The surface this binder covers on YneP, a putative acyl-CoA thioesterase from Bacillota, has three parts: the exposed edge of a β-strand, a helix beside it, and neighbouring loops that mix polar and hydrophobic side chains.

The target sequence is: MHVSKKEIEVRYAETDQMGIVYHANYLVWMEVGRTALIKDLGFLYSDMEKKGVLSPVVDINISYKKPLHYGETAVVHTWIEDYNGFKTVYGYHIYNPAGELSIKATSSHICVDKESFKPIQFRKAFPDWHTAYEKAKK

The starting design, an 81-residue minibinder, is: GSLPATLNAIMHFAAQNGFTVKMKGATPAELDKGILAELRSKPKEFHDKILAGIEEEMKKVGPDNPRLRAAYEKVLEIRNQ

Modelled complex:
Amino acid sequence: MHVSKKEIEVRYAETDQMGIVYHANYLVWMEVGRTALIKDLGFLYSDMEKKGVLSPVVDINISYKKPLHYGETAVVHTWIEDYNGFKTVYGYHIYNPAGELSIKATSSHICVDKESFKPIQFRKAFPDWHTAYEKAKK
Amino acid sequence: GSLPATLNAIMHFAAQNGFTVKMKGATPAELDKGILAELRSKPKEFHDKILAGIEEEMKKVGPDNPRLRAAYEKVLEIRNQ
């Protein structure tokens, strides 16, 4: 299993008046983590989009544990929890500076044609990417 | 305050007792809906734990803090479902 690790400095704009990271901002950090993971494997979302394919989120599960605060550096761990050639499930752990789990999450994704929005078989459309995901998954 | 700010304050205290949100898609609006749905599904005992956490924080920062009051009132509203 390949685990991508990305440090993120919490910015003032990402926090509420208590200095706590907004719950919706973790969605952005999950995207940062996915992008880093995909790049680690040698691929870019922008290359998929150039070929007329999008990868929308189908669903998300987020377990909130401990808050993160302005001025802290979080570490986002991202991996492929499950993958079957069509649907990808990413796993996420986000750690605070003390190494404690702040967020545990999963997100599931499929690929669609950009114009029709109809589902695409990922393994057929991106065979090298498919091979990399089969090797990297949990 | 605003609903997102109120929910964020509530989430701080809900997380202390274990809180998992399921949502379709990835928008902030869908997340807010998921948070509200999960809060509504919880028993009154869970709501009481959140209220107690807010009360404890109010002892530190004052009972008139607008965000904590908004969070408290919203949890109470949900509890009275």
């Amino acid at each position: 299993m390949h685990v991508s690790k990305k440090e993120i400095e919490v910015r003032y704009a990402e926090t509420d008046q208590m200095g706590i990271v907004y719950h919706a901002n973790y969605l952005v950090w999950m995207e940062v983590g996915r992008t880093a993971l995909i790049k680690d494997l040698g691929f870019l979302y922008s290359d998929m989009e150039k070929k007329g394919v999008l990868s929308p989120v189908v669903d998300i599960n987020i377990s909130y544990k401990k808050p993160l605060h302005y001025g802290e550096t979080a570490v986002v761990h991202t991996w492929i929890e499950d993958y079957n050639g069509f649907k990808t499930v990413y796993g996420y752990h986000i750690y605070n500076p003390a190494g404690e789990l702040s967020i545990k999450a999963t997100s599931s994704h499929i690929c669609v044609d950009k114009e029709s929005f109809k589902p695409i078989q990922f393994r057929k459309a991106f065979p090298d990417w498919h091979t990399a995901y089969e090797k990297a998954k949990k | 305050g605003s609903l997102p700010a109120t929910l964020n304050a509530i989430m701080h205290f809900a997380a202390q007792n274990g809180f998992t949100v399921k949502m379709k898609g990835a928008t902030p609006a869908e997340l807010d809906k998921g948070i509200l749905a999960e809060l509504r599904s919880k028993p009154k005992e869970f709501h009481d734990k959140i209220l107690a956490g807010i009360e404890e924080e109010m002892k530190k920062v004052g009972p008139d803090n607008p965000r904590l009051r908004a969070a408290y009132e919203k949890v109470l509203e949900i509890r009275n479902q």

At the start, binder residues F19, V21, M23 and G25 run along the strand edge, making backbone hydrogen bonds to target Y64, I62, I60 and V58 respectively. The binder's first helix brings N8, M11, H12 and A15 to the target's loops and the residues around them, while its second lays P28, L31, D32 and I35 over the target helix. From the fourth helix, R67 reaches target Q17 and M18.

All structures and binding outcomes here are computed, not measured. Each variant is compared with the baseline, the best design up to that point, and its changes are kept only if predicted binding improves.

With K22R/A26E/T27R in place, predicted binding falls. On the binder's strand, arginine 22 rests against target N61 as lysine does, and in the following loop glutamate 26 keeps alanine's contact with target V57. Position 27 loses only a glancing touch on target L27. These small differences do not explain the loss, and no single change can be blamed.

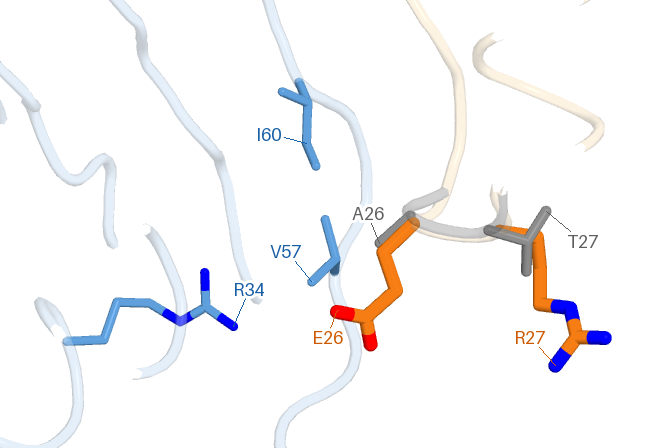
A26E and T27R near target R34, V57 and I60, with old side chains in gray, new ones in orange and target residues in blue. In every panel, a dashed line is a polar contact in that particular model; a bond that most other predictions lack is treated as absent in the text.

The computed binding call for M11L is a gain. Methionine at this first-helix position lies against target Y64; leucine keeps that contact and also meets target H23. Its compact, branched side chain probably fits better between the two rings. Although binder R67 loses its hydrogen bond to target Q17, M11L enters the baseline.

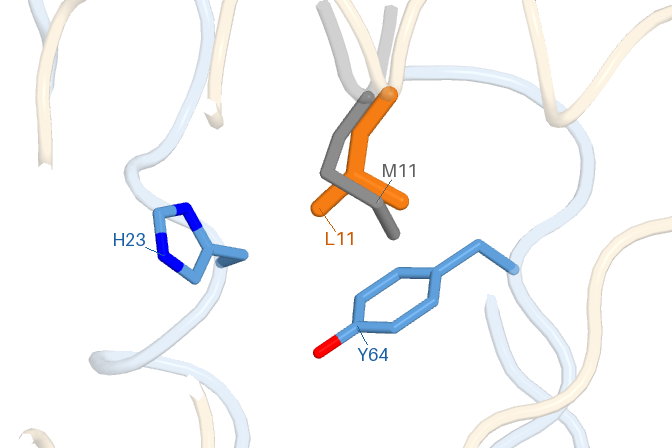
M11L beside target H23 and Y64.

Relative to the baseline, G1Q/H12Y/E57R strengthens the modelled association. Position 1, at the binder's N-terminus, and position 57, in its third helix, make no lasting contact with the target before or after. Tyrosine 12 covers target I20 and P67, as histidine does, and binder R67 regains its hydrogen bond to target Q17. A larger ring on that hydrophobic patch is a plausible cause, but H12Y is not tested alone. All three changes are carried forward.

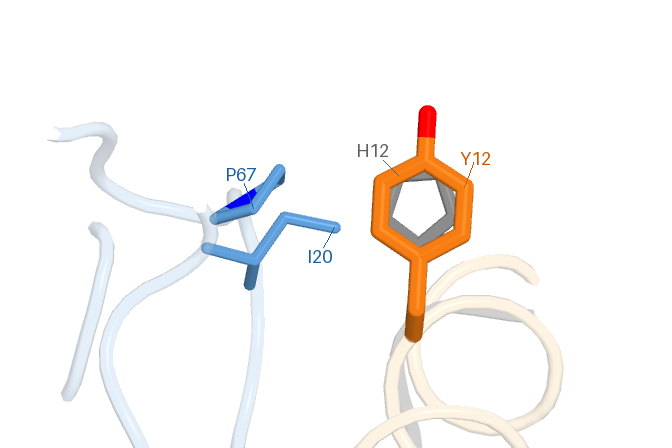
H12Y beside target I20 and P67.

Computed against the baseline, G25W/P28E/R67S is strongly negative for binding. Glycine 25, in the loop after the binder's strand, makes a backbone hydrogen bond to target V58; tryptophan loses it and only grazes target V57. Glutamate 28 keeps proline's contact with target A24. Serine 67 gives up arginine's hold on target Q17 and scarcely reaches target M18, which binder L68 now touches. Either the lost backbone bond or the shortened side chain at 67 could matter, and the changes are discarded together.

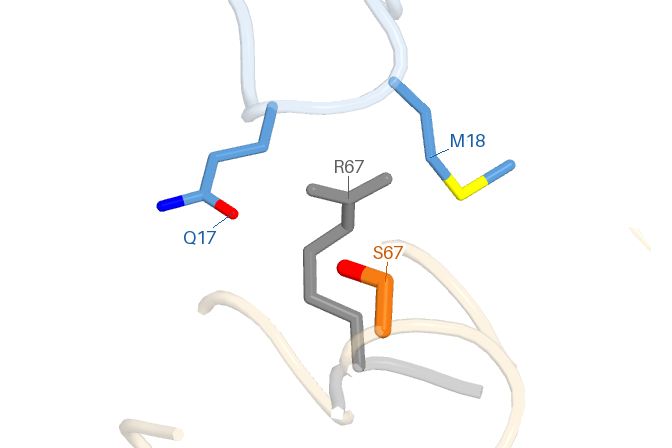
R67S near target Q17 and M18.

For A5L, the predicted verdict is an impaired binder. Alanine 5, early in the first helix, only brushes target Y22. Leucine brushes target D16 as well without settling against either, although binder P4 now leans on target Y22. The contacts give no clear cause; the site may simply suit a small helix-forming residue.

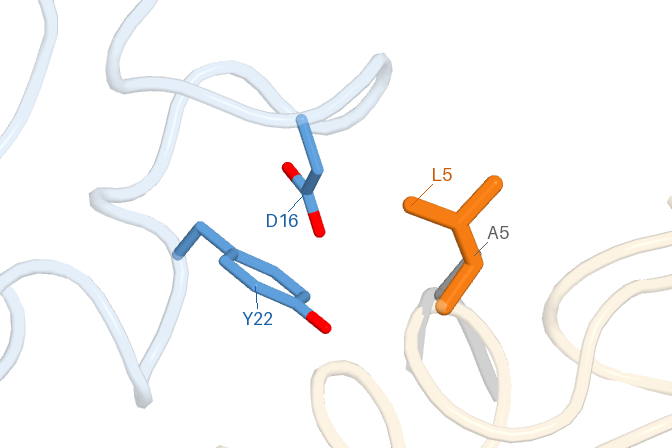
A5L near target D16 and Y22.

Y12W/V21L/I35Q greatly weakens predicted binding. In the baseline, Y12 covers target I20 and P67, binder V21 pairs its backbone with target I62 and touches target Y64, and I35 lies against target H23. The variant cannot be placed reliably on the target, so its new contacts are unknown. It alters the first helix, the strand and the second helix at once, and their contributions cannot be separated.

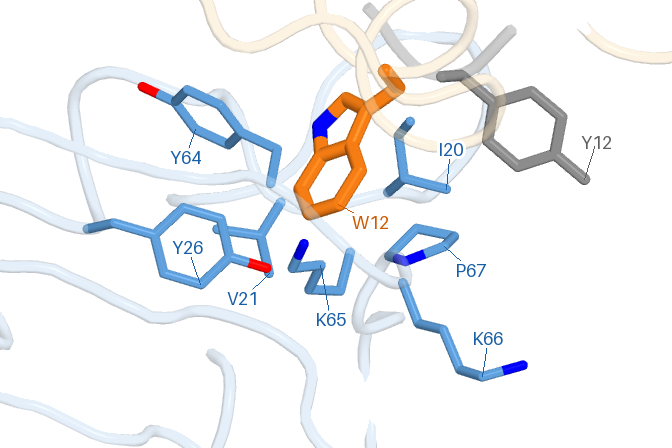
Y12W with target residues including I20, Y64 and P67.

With L11F/Y12E/T20V in place, predicted binding falls sharply. Phenylalanine 11 keeps leucine's contacts with target H23 and Y64. Glutamate 12 still meets target I20 but leaves P67, and valine 20 touches target S63 without the hydroxyl that lets threonine hydrogen-bond to it. Binder R67 also moves from target Q17 to a salt bridge with target D16. Trading a ring for a charge over a hydrophobic patch is likely to be costly, though the other changes may share the blame.

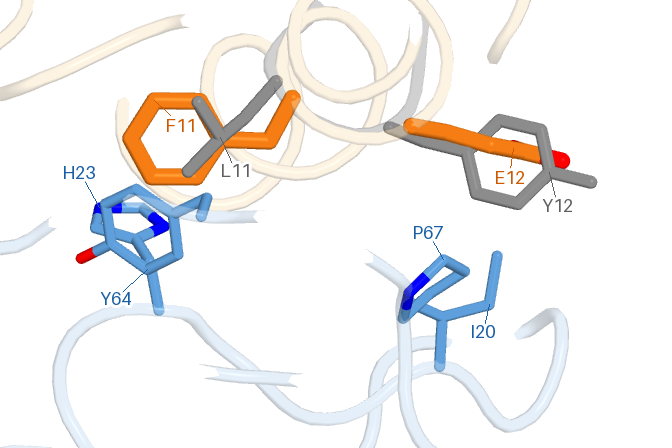
L11F and Y12E among target I20, H23, Y64 and P67.

The computed binding call for M23H is a loss. Histidine preserves this strand position's backbone hydrogen bond and packing with target I60, but lacks methionine's contact with L27 on the target helix. A flexible, nonpolar side chain seems to fill this hydrophobic site better than a shorter, polar ring. Intact backbone pairing does not make side chains interchangeable.

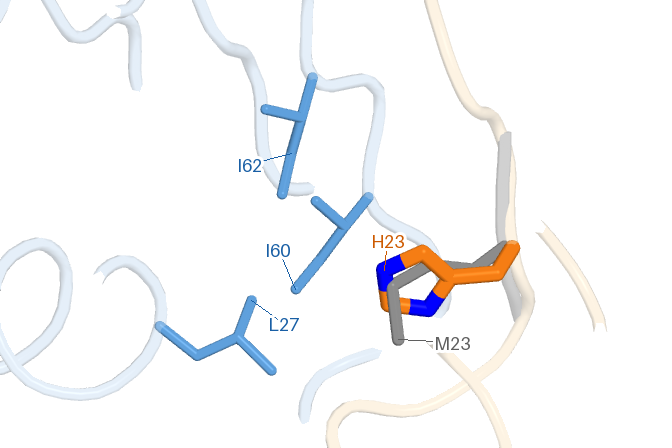
The binder's M23H change beside target L27, I60 and I62.

Relative to the baseline, N8L weakens the modelled association. From the first helix, asparagine 8 hydrogen-bonds to target D16 and H23 and to the backbone of target V21 and H23. Leucine nestles among target D16, I20, V21 and Y22, but its side chain can form none of those bonds. Binder R67 gains a salt bridge to target D16 while losing packing with target Q17. The likely lesson is that covering polar groups is a poor substitute for giving them hydrogen-bond partners.

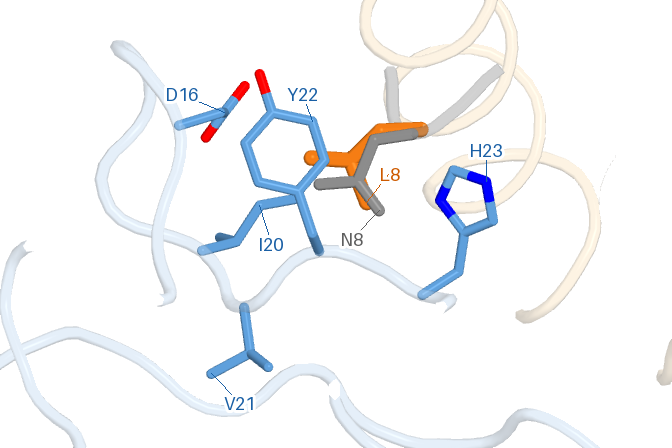
N8L among target D16, I20, V21, Y22 and H23.

Computed against the baseline, A26Q is essentially flat for binding. Glutamine lies against target V57 just as alanine does. This loop position apparently has room for a longer polar side chain but gains nothing from it, so alanine stays.

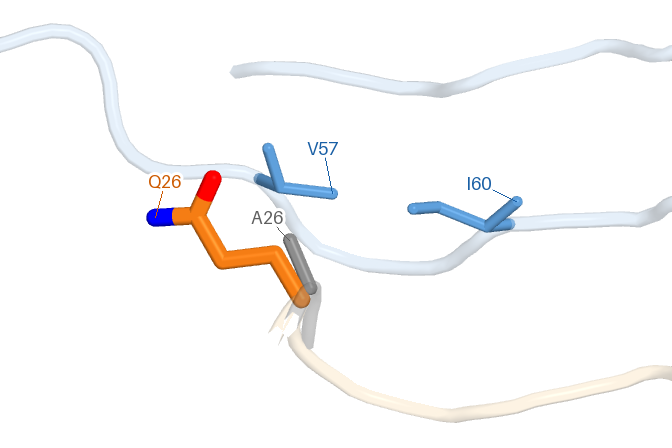
A26Q near target V57 and I60.

The R67F variant is predicted to be a poorer binder. Arginine hydrogen-bonds to target Q17 and lies along both Q17 and M18. Phenylalanine still touches target Q17 but loses the hydrogen bond and the contact with M18. This target loop seems to suit a long, flexible side chain with a polar tip, which neither phenylalanine nor the earlier serine provides.

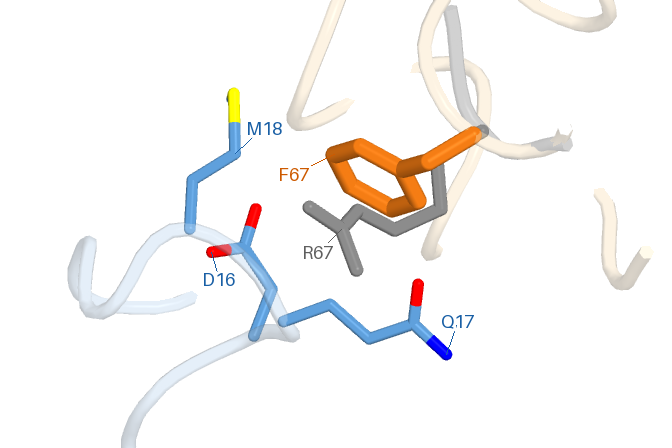
R67F near target D16, Q17 and M18.

D32L improves predicted binding. Aspartate 32, in the second helix, hydrogen-bonds to target H23, whereas leucine presses against it. Other contacts shift too: binder Y12 reaches target M18, and T20 exchanges its hydrogen bond to target S63 for a hydrogen bond and packing with target K65. Binder A15 draws back from target K65, and F19 loses its backbone bond to target Y64. Burying leucine beside the histidine may cost less than burying a charge, though the rearrangement may also contribute. D32L joins the baseline.

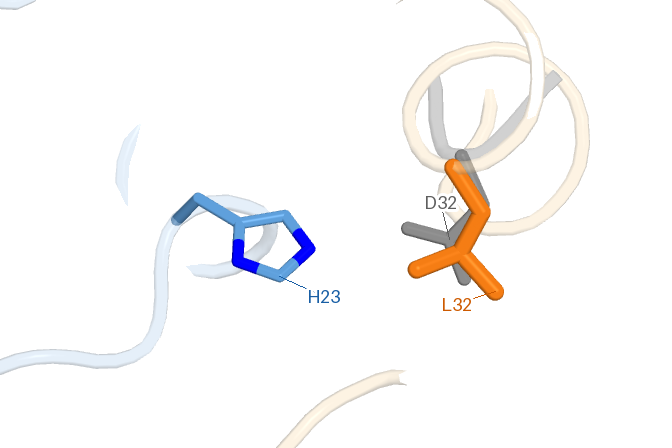
D32L beside target H23.

With K22E in place, predicted binding stays about level. In the current baseline, lysine 22 on the binder's strand only skims target I62 and S63. Glutamate sits against target S63 and hydrogen-bonds to it. The new bond may merely replace one with water, and the change is not kept.

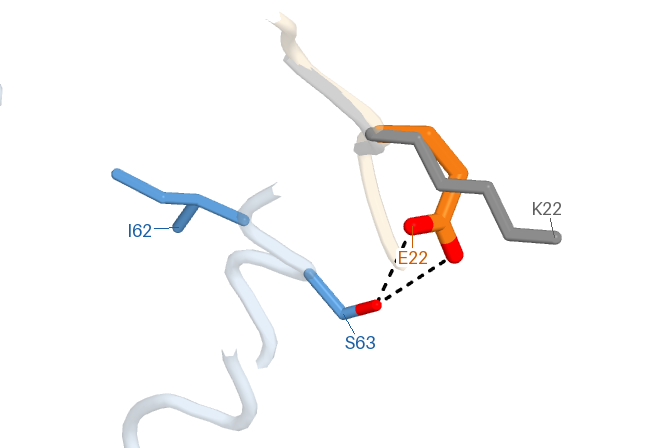
K22E near target I62 and S63.

The computed binding call for A26K is no appreciable change. Alanine 26 now touches target V57 and I60; lysine keeps both contacts and adds a hydrogen bond to the backbone of V57. The cost of ordering a flexible side chain may cancel that benefit. As with glutamine, the extra length is tolerated, and the baseline retains alanine.

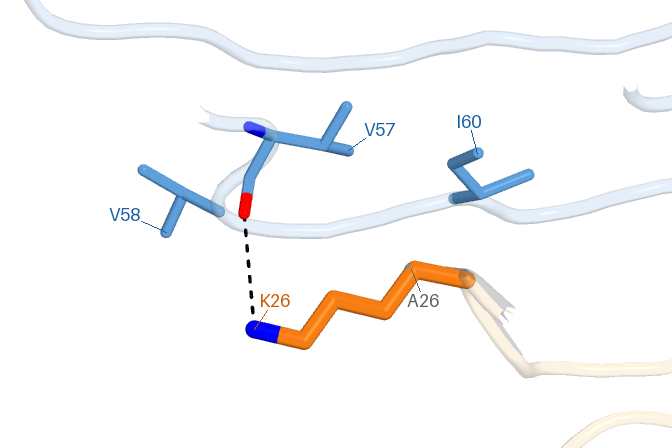
A26K near target V57, V58 and I60.

Relative to the baseline, A5S greatly weakens the modelled association. Alanine 5 now rests against target Y22, a contact that serine hardly makes. Serine is more polar and a poorer helix former, and either property could matter, although the loss is large for so small a difference in contacts. Together with A5L, this suggests a preference for a side chain that is both small and nonpolar.

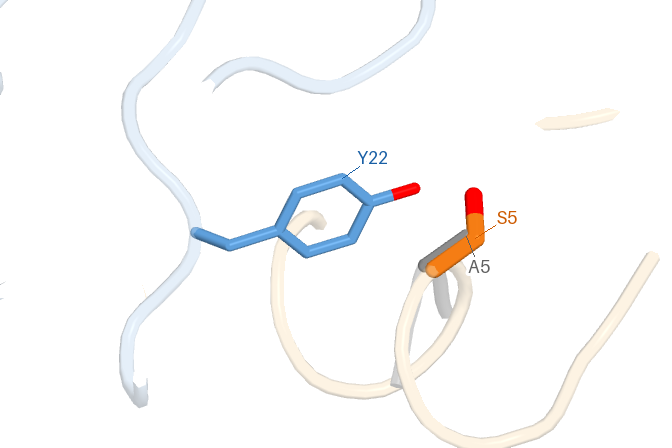
A5S beside target Y22.

Computed against the baseline, A15S is strongly negative for binding. Alanine 15, in the first helix, lightly touches the target stretch from Y64 to P67. Serine makes closer contact with target Y64 and K65, while binder L31 loses its contact with target I62. The hydroxyl may be partly buried without a partner, or may nudge the binder out of position. Closer contact at one site need not help the whole interface.

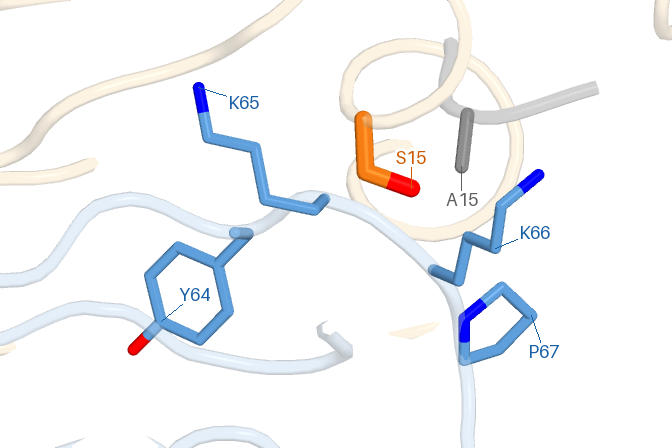
A15S beside target Y64, K65, K66 and P67.

For K22E/A26K/E38D, the predicted verdict is a much poorer binder. Glutamate 22 again hydrogen-bonds to target S63, but lysine 26 lies against target V58 instead of V57 and I60. Position 38, in the second helix, has no stable target contact with either side chain. Binder N8 loses its hydrogen bond to the backbone of target H23, and T20 its packing with target K65. K22E and A26K are each about neutral alone, so the cause may be their combination, or E38D, since aspartate supports helices less well than glutamate. The baseline stands.

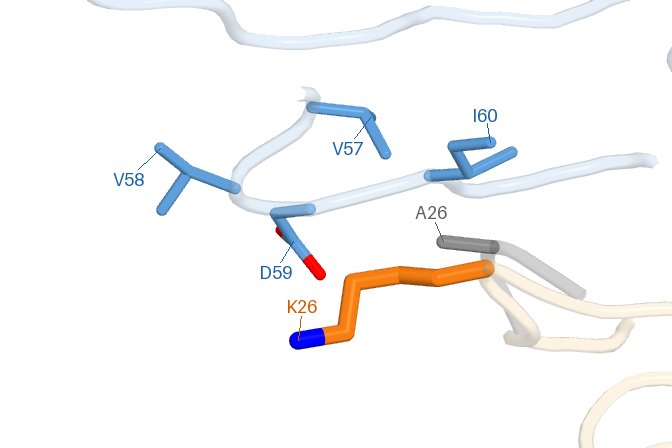
A26K within the combined variant, near target V57, V58, D59 and I60.

The best design overall carries G1Q/M11L/H12Y/D32L/E57R. It is predicted to bind far better than the starting design, and its interface is modelled with confidence.

Its sequence is: QSLPATLNAILYFAAQNGFTVKMKGATPAELLKGILAELRSKPKEFHDKILAGIEERMKKVGPDNPRLRAAYEKVLEIRNQ

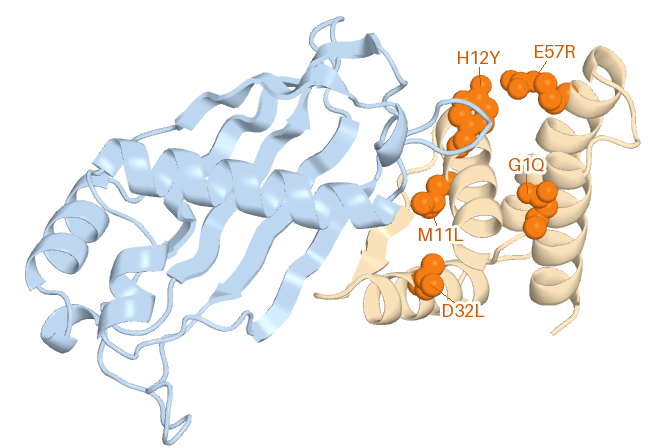
The whole final complex, with the target in pale blue, the binder in pale orange and side chains that differ from the start as orange spheres.

The predictions favor a binder that pairs with the target's strand edge and fills the space beside it with hydrophobic side chains. In the final model, binder V21, M23 and G25 make backbone hydrogen bonds to target Y64, I62 and I60, a register shifted by two residues from the start. Methionine is preferred to histidine at binder position 23. Binder L11, L31, L32 and I35 surround target H23, and single changes support leucine at both 11 and 32. Binder Y12 spreads an aromatic ring over target M18, I20 and P67, although its own contribution is not isolated.

The predictions also favor polar side chains at particular places: asparagine at binder position 8, to hydrogen-bond with target D16, H23 and the nearby backbone, and arginine at 67, to reach along target Q17 and M18. Binder positions 5 and 15 fare best with alanine among the residues tried, while 22 and 26 accept single polar replacements without benefit. The changes to avoid, on these predictions, are serine at 5 or 15, extra bulk at 5, a hydrophobic replacement at 8 or 67, a polar ring at 23 and a return to aspartate at 32.